The starting design was an antibody Fv set against a largely helical face of a SirA family protein from a Gammaproteobacteria bacterium. All structures and outcomes here were computed, so every statement about binding is a prediction, not a measurement.

Target, possibly one domain of the protein: MVSVSRHVLDARNLLCPMPVIRTQQTAATLAVGDVLEVRCTDPGALADIPAWCRVHGHELLDAQTHGDELVITLRIAEPSRTGC

Starting design: VH: QVQLVQSGAEVKKPGASVKVSCKASGYTSTFYIIHWVRQAPGQGLEWMGTILPFDGFTNYAQKFQGRVSMTRDTSTSTVYMELSSLRYEDTAVYYCAREEYKVVYRSGIKVIPLVLYWGQGTLVTVSS VL: QSVLTQPASVSGSPGQSITISCTGTSSDVRRLRTISWYQQHPGKAPKLMIYEVSKRASGVSSRFSGSKSGNTASLTISGLQAEDEADYYCFSVGRRNRDVFGGGTKLTVL

Co-folded model of the target and the binder:
Amino acid sequence: MVSVSRHVLDARNLLCPMPVIRTQQTAATLAVGDVLEVRCTDPGALADIPAWCRVHGHELLDAQTHGDELVITLRIAEPSRTGC
Amino acid sequence: QVQLVQSGAEVKKPGASVKVSCKASGYTSTFYIIHWVRQAPGQGLEWMGTILPFDGFTNYAQKFQGRVSMTRDTSTSTVYMELSSLRYEDTAVYYCAREEYKVVYRSGIKVIPLVLYWGQGTLVTVSS
Amino acid sequence: QSVLTQPASVSGSPGQSITISCTGTSSDVRRLRTISWYQQHPGKAPKLMIYEVSKRASGVSSRFSGSKSGNTASLTISGLQAEDEADYYCFSVGRRNRDVFGGGTKLTVL
């Protein structure tokens, strides 16, 4: 776990698709194996972020509710192929 | 209700290419995954690949690597599947389908992908 | 290479229960956690019946149920009716390019 870092992205009070756009931008700065925790308030992120993860091969680790907030946690996978 | 409307039937010669369109109605989001699935006459469903219209990212089944290309035009909510170097065995009905997510609440949140909405299908016939 | 194996055909009489199996390889055990089942009548697009092994899609009769044991997922139809005569496919999702359909099963209602 030496190279693994845990990062938090505050995407609260952003409407879809902004939470997943910010997730993509942040993920581009992270290393393979890093964990990204995305804090959201728009429930649409529960479609956007998992879909983005599934297509790009990132691992969706967890999704939880804390009051009116959503916390979606993912692990960064290897960069995608050039065919994107 | 989401609807997927595909382009009409095509007749092609071996060696040609075909490009099938799939237009989504009733929404503007680009974060729904679109699947392409084909079915040869009397045969089963065969998964070909996906496209994420937001960024155009694609995943192709190994069988179709090098012959399939999936693209999108977000301004018209349309995705395209192009299959090149057609053979007689590529004769099939080609479907697009949209993935949805079902959210289940328990001690956490479980997000489940479902391929729920299907286009009407496009018959592509490869004939000399 | 992942393969989901289904029997080519099954048959039953009206009112009976029938089961359609979908068997993966030993390496597919995790993949079977996401199994869904599709019904397809001739000339129609597939219709989602069951997702995540055992959950019914909206509007699907309680006569349809799903289960899993080991490397085998099962679709069970109780109280078989003529309109249940169709082709049935299991399907699993994966990451990137790992999605796959089973070979399909033709259900005949005698």
């Amino acid at each position: 776990m030496v190279s693994v870092s845990r990062h938090v992205l505050d995407a609260r009070n952003l409407l879809c698709p902004m939470p997943v756009i910010r997730t993509q931008q942040t993920a581009a700065t992270l290393a393979v194996g890093d964990v990204l925790e995305v804090r959201c308030t728009d429930p649409g992120a529960l479609a956007d972020i998992p879909a983005w993860c599934r297509v790009h091969g990132h691992e969706l680790l967890d999704a939880q509710t804390h009051g009116d907030e959503l916390v979606i946690t993912l692990r960064i996978a290897e960069p995608s192929r050039t065919g994107c | 209700q989401v609807q997927l409307v595909q382009s009409g039937a095509e007749v092609k010669k071996p060696g040609a290419s075909v490009k099938v369109s799939c237009k989504a109605s009733g929404y503007t989001s680009t974060f729904y995954i679109i699947h392409w699935v084909r079915q040869a006459p009397g045969q089963g469903l065969e998964w070909m690949g996906t496209i994420l219209p937001f960024d155009g990212f694609t995943n192709y089944a190994q069988k179709f690597q090098g012959r399939v290309s999936m693209t999108r035009d977000t301004s018209t909510s349309t995705v395209y599947m192009e299959l090149s170097s057609l053979r007689y065995e590529d004769t099939a009905v080609y479907y697009c389908a949209r993935e949805e997510y079902k959210v289940v609440y328990r001690s956490g949140i479980k997000v489940i992908p479902l391929v729920l909405y299907w286009g009407q299908g496009t018959l592509v016939t490869v004939s000399s | 290479q992942s393969v989901l194996t289904q029997p080519a055909s099954v048959s039953g009489s009206p009112g009976q229960s029938i089961t359609i199996s979908c068997t993966g390889t030993s390496s597919d055990v995790r993949r079977l956690r996401t199994i869904s089942w599709y019904q397809q009548h001739p000339g129609k697009a597939p219709k989602l019946m069951i997702y995540e092994v055992s959950k019914r899609a909206s509007g699907v009769s309680s006569r349809f149920s799903g289960s899993k044991s080991g490397n085998t997922a099962s679709l069970t139809i109780s109280g078989l009716q003529a309109e249940d005569e169709a082709d049935y496919y299991c399907f699993s999702v994966g990451r990137r390019n790992r999605d796959v359909f089973g070979g399909g099963t033709k259900l005949t209602v005698l």

Residues are numbered sequentially along each chain. HC and LC mark the binder's heavy and light chains, and unmarked residues belong to the target. CDR-H1 and CDR-H2 covered V20, I21, A51, W52, V55 and H56. CDR-H3 reached across L46, A47 and P50 to the strand at A63 to T65, while CDR-L3 lay beside R54 and G57. R54 formed salt bridges with HC E99 and LC D99.

## Round 1

HC L52F with LC D99Y ranked far lower than the starting design. HC L52 had rested against W52 and V55, and LC D99 had paired with R54. The variant could not be placed reliably, so crowding by the rings and loss of the charge are only possible explanations.

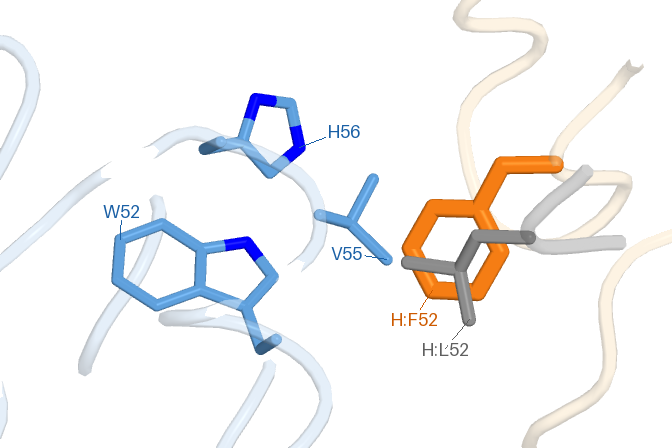
HC L52F is shown near W52, V55 and H56, with the old side chain gray, the new one orange and target residues blue. Here and below, any dashes link polar atoms that lie close in one sampled model; only those that persist from model to model count as bonds in the text.

## Round 2

HC F31Y and HC I33K were predicted to destabilize the complex. The binder adopted another pose, with HC 31 leaving P17, V20 and D48 for L14, M18, R22 and Q25. The lysine found no lasting partner, and its charge may have suited the nonpolar A51 and V55 less well than isoleucine.

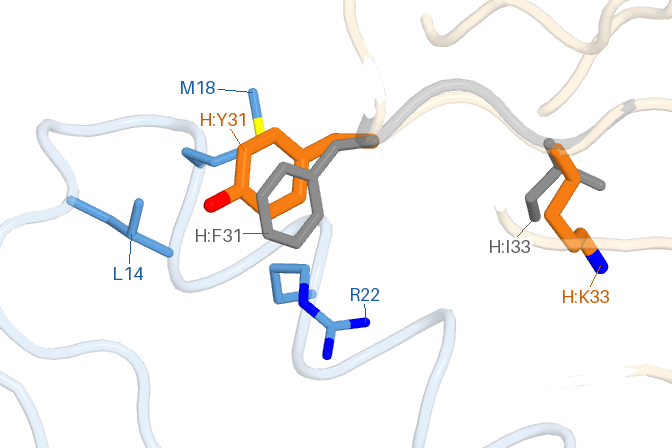
HC F31Y and HC I33K are shown with L14, M18 and R22, the old binder overlaid on the new pose.

## Round 3

With HC T50I and HC F57L, predicted affinity was lower. HC 50, previously out of steady contact, only grazed R54 and V55. The smaller leucine at HC 57 kept V55 and H56 but no longer reached S80, and CDR-L3 lost backbone hydrogen bonds to H56 and G57.

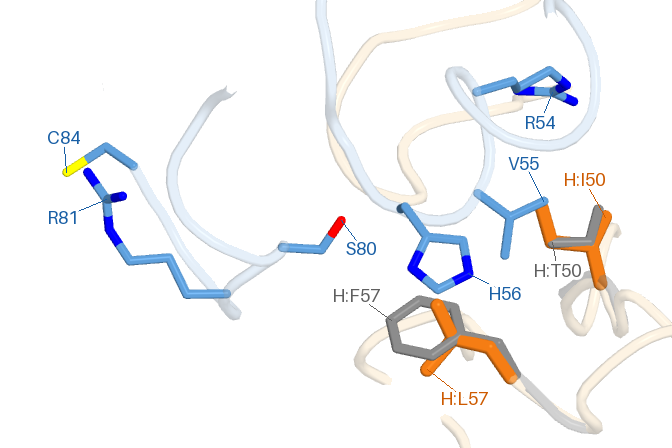
HC F57L and HC T50I are shown with R54, V55, H56 and S80.

## Round 4

HC L52H with LC D99W came out far behind in the prediction. As in round 1, no dependable pose emerged. A polar ring replaced the leucine beside W52 and V55, and a bulky neutral one replaced an acidic partner of R54; either could have been responsible.

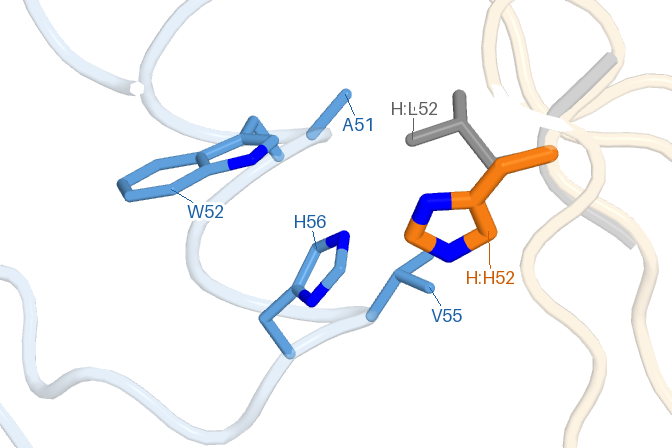
HC L52H is shown near A51, W52, V55 and H56, with the variant overlaid on the earlier pose.

## Round 5

HC I33L and HC F57L ranked lower. HC 33 traded A51 for R54 while keeping V55, and HC 57 traded S80 for R81. LC R96 gained a salt bridge with E78 but let go of H56, and HC L52 lost W52, suggesting a poorer fit along the helix.

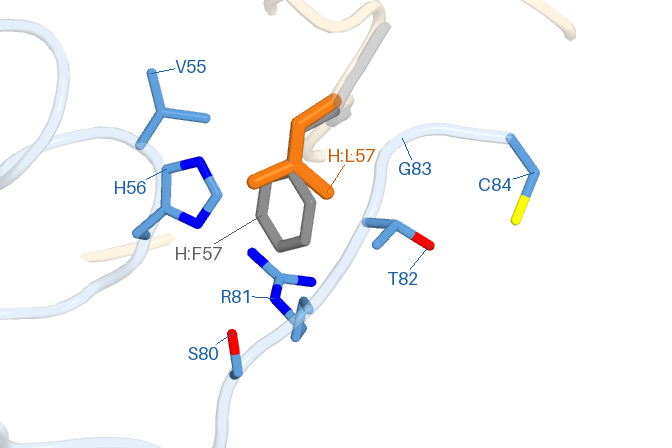
HC F57L is shown with V55, H56, S80 and R81.

## Round 6

Predicted affinity was much lower with LC V93F and LC D99N. The phenylalanine lay against R54 as valine had, but the asparagine held no steady contact, and CDR-L3 lost hydrogen bonds to H56 and G57. Asparagine is close to aspartate in size, which points to the missing charge as a likely cause.

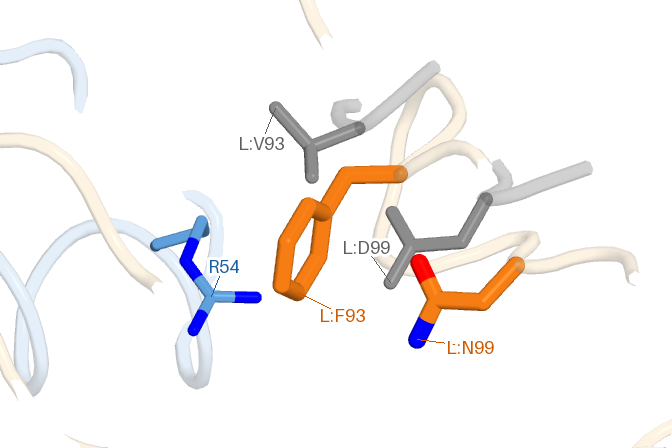
LC V93F and LC D99N are shown with R54.

## Round 7

HC F54Y with HC I109L came out behind in the prediction. The tyrosine kept the phenylalanine's contact with I21. The leucine retained A63 and Q64 but lost L46, T65 and the backbone hydrogen bond to A63, so isoleucine's branching may fit better between helix and strand.

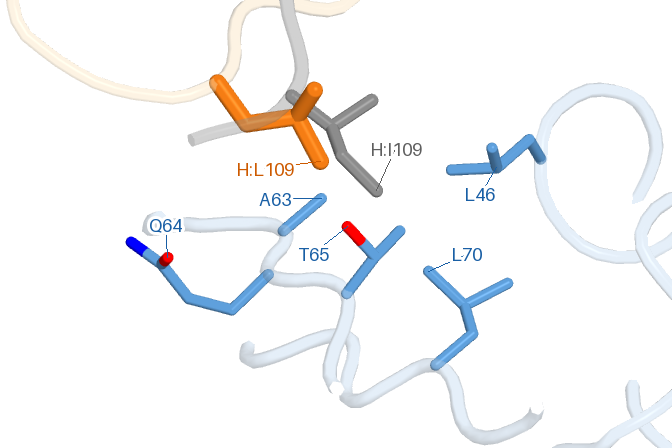
HC I109L is shown with L46, A63, Q64 and T65.

## Round 8

HC I109L, now paired with LC R95K, was predicted to destabilize the complex. This time the leucine kept the bond to A63 and lost only Q64. The lysine did not reproduce the arginine's packing and hydrogen bond at G57, so either edit may have contributed.

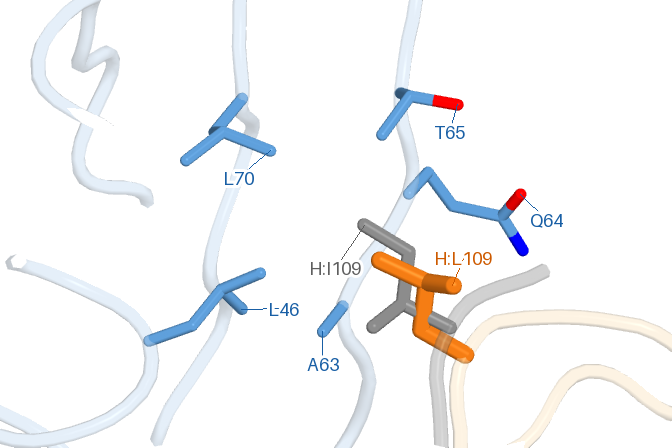
HC I109L is shown among L46, A63, Q64 and T65.

## Round 9

HC S107D and HC I109G ranked lower. HC 107 had no regular partner before or after. Glycine, lacking a side chain, gave up the isoleucine's nonpolar packing and only brushed A63 and Q64; a new contact between HC V111 and L60 apparently did not compensate.

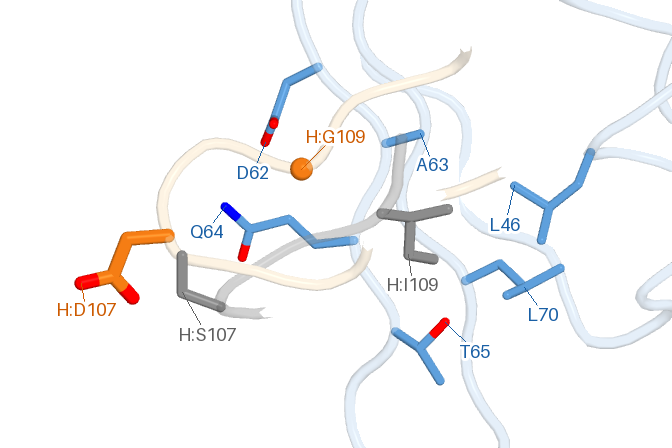
HC I109G and HC S107D are shown with L46, A63, Q64 and T65.

## Round 10

For HC L52M with HC N59Y, predicted affinity was lower. The methionine kept V55 but lost W52, and the tyrosine did not replace the asparagine's hydrogen bond to the V55 backbone. LC R95 and LC R96 also lost contacts around G57, suggesting a looser hold on the helix end.

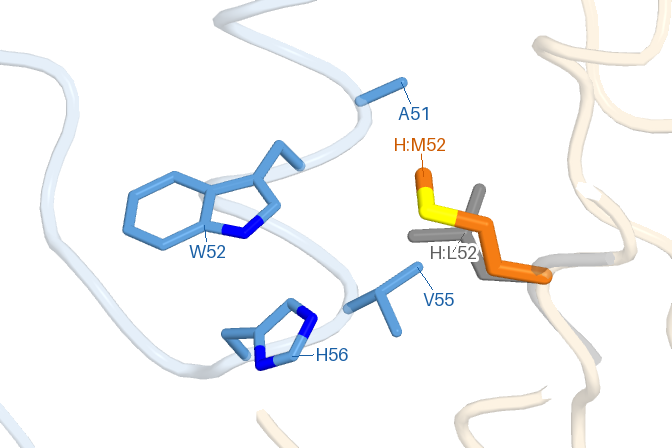
HC L52M is shown with A51, W52, V55 and H56.

## Round 11

HC Y101Q with HC V103I came out ahead in the prediction and became the running best. The glutamine kept A47 and A51 but released P50, the larger isoleucine stayed on L46, and HC P113 gained contact with R54. CDR-H3 may have settled more comfortably, but the contacts do not clearly explain the gain, since hydrogen bonds to the backbone of A63, H56 and G57 disappeared.

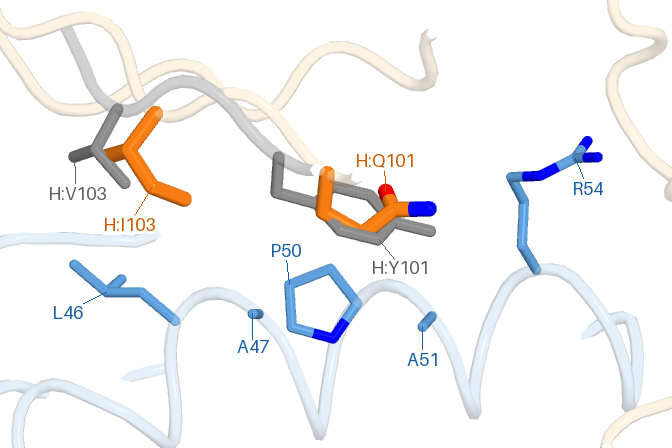
HC Y101Q and HC V103I are shown with L46, A47, P50, A51 and R54.

## Round 12

HC Q101R and HC Y105N ranked lower than the new running best. The arginine kept A47 and A51 and added a hydrogen bond to the A47 backbone, while HC 105 moved its faint contact from L46 to T65. These changes do not account for the decline.

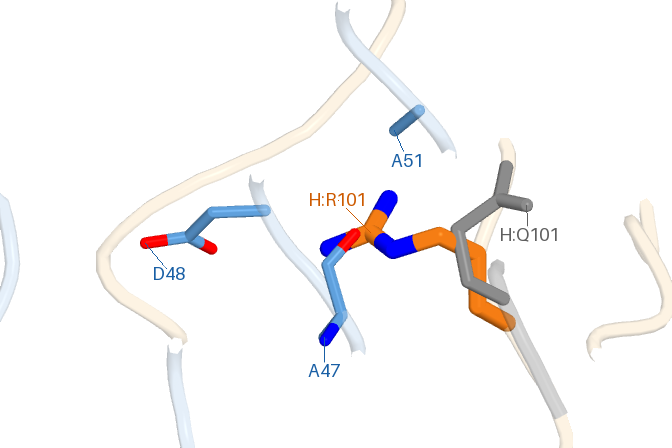
HC Q101R is shown with A47, D48 and A51.

## Round 13

HC F31Y with HC D55A was predicted to destabilize the complex greatly. The pose shifted, carrying HC 31 from V20, D48, A51 and W52 to C16, G44 and A47. Alanine could not make the aspartate's hydrogen bonds to Q24 and H56. Both tyrosine variants at HC 31 had moved the binder, hinting that the added hydroxyl fitted poorly.

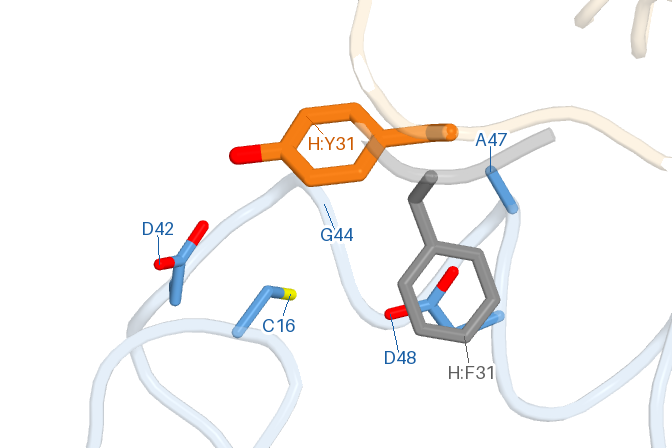
HC F31Y is shown with C16, G44, A47 and D48, the old binder overlaid on the new pose.

## Round 14

HC I109L and LC D99L ranked far lower. The LC salt bridge to R54 vanished and the binder slid, moving HC 109 from L46, A63 and Q64 to L60, L61 and D62. Earlier HC I109L variants had fallen less, which suggests that removing the acid added to the cost.

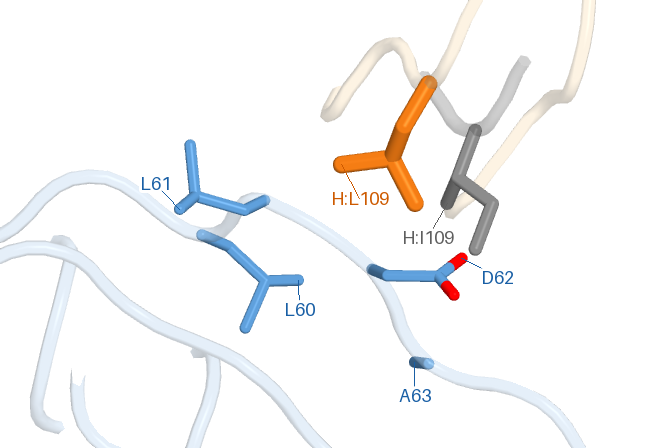
HC I109L is shown with L60, L61, D62 and A63, the old binder overlaid on the new pose.

## Round 15

With HC F57K and HC T58A, predicted affinity was higher, and both joined the round 11 edits in the running best. The lysine kept the phenylalanine's contacts with V55 and H56 and hydrogen-bonded to S80. A long chain with a polar tip may suit this edge better than a ring or the shorter leucine. HC 58 had no steady contact in either form, though an indirect effect remains possible.

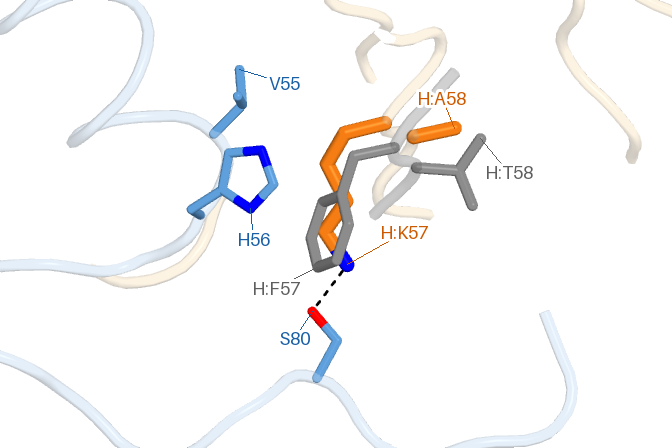
HC F57K and HC T58A are shown with V55, H56 and S80.

## Round 16

HC F31D with HC F54V came out far behind in the prediction. HC 31 exchanged its packing against P17, V20 and D48 for a backbone hydrogen bond to D48, and the valine kept V20 but lost I21. Removing both rings probably uncovered a nonpolar patch, and the new acid may have been repelled by D48.

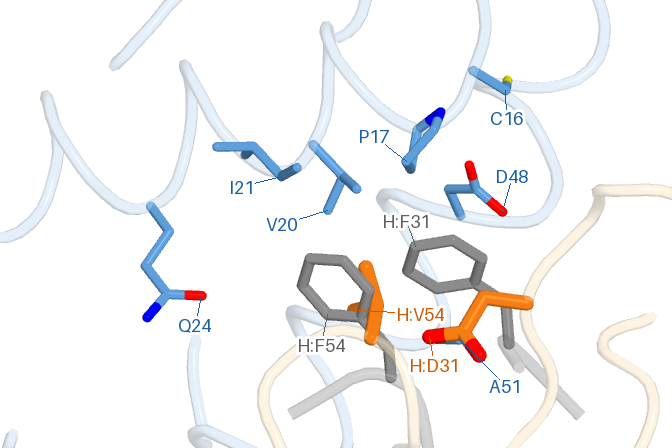
HC F31D and HC F54V are shown with P17, V20, I21 and D48.

## Round 17

Predicted affinity was far lower for HC I109G with LC D99L. The glycine left L46 and A63 to T65, only skimming L61 and D62, and the leucine could not pair with R54. HC Q101 lost A51 and HC I103 lost L46. The drop exceeded that of round 9, again implicating the missing acid.

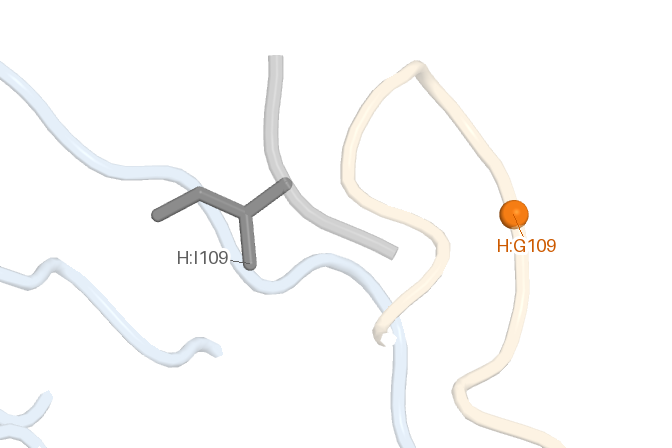
HC I109G is shown with the old binder overlaid on the new pose and no target residue near enough to draw.

## Round 18

HC I33A and HC N59Y were predicted to destabilize the complex severely. In a different pose, HC 33 left A51, R54 and V55 and scarcely reached Q25, while HC 59 hydrogen-bonded to T29 instead of the V55 backbone. Losing both holds on V55 plausibly freed the binder to move.

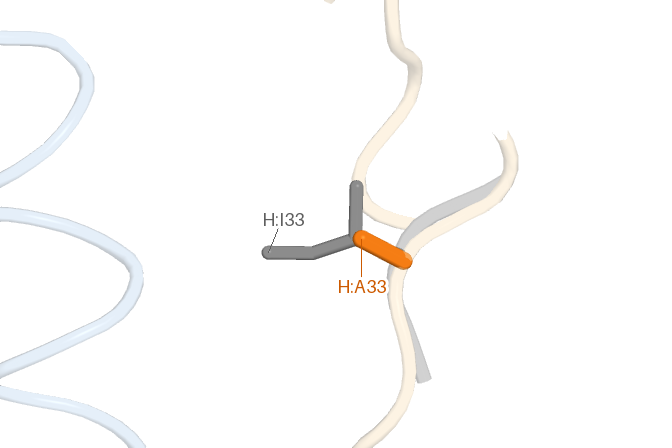
HC I33A is shown with the old binder overlaid on the new pose and no target residue within drawing range.

## The final design

The best design was that of round 15, carrying HC F57K, HC T58A, HC Y101Q and HC V103I. It ranked far higher than the start, and its interface was predicted with confidence.

Final design: VH: QVQLVQSGAEVKKPGASVKVSCKASGYTSTFYIIHWVRQAPGQGLEWMGTILPFDGKANYAQKFQGRVSMTRDTSTSTVYMELSSLRYEDTAVYYCAREEQKIVYRSGIKVIPLVLYWGQGTLVTVSS VL: QSVLTQPASVSGSPGQSITISCTGTSSDVRRLRTISWYQQHPGKAPKLMIYEVSKRASGVSSRFSGSKSGNTASLTISGLQAEDEADYYCFSVGRRNRDVFGGGTKLTVL

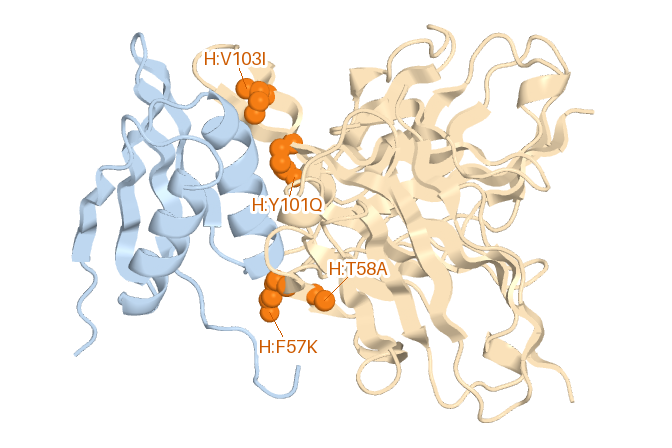
The whole final complex is shown with the target pale blue, the binder pale orange and side chains differing from the start as orange spheres.

## What the predictions favor

Edits always came in pairs, so preferences at single positions are inferences. The clearest was for an acid at LC 99, flanking R54 together with HC E99: every variant without it ranked far lower.

The predictions favored nonpolar cover elsewhere: phenylalanines at HC 31 and HC 54 over P17, V20 and I21, isoleucine at HC 33 and leucine at HC 52 around A51, W52 and V55, and isoleucines at HC 103 and HC 109 near L46 and the strand. Glutamine at HC 101 suited A47 and A51. At the helix end, they favored hydrogen bonding from HC D55 to H56, HC N59 to the V55 backbone and HC K57 to S80.

On these predictions, a design should avoid neutralizing LC 99, putting charge at HC 31 or HC 33, adding a hydroxyl at HC 31, placing rings at HC 52 or HC 59, and swapping HC I109 for leucine or glycine.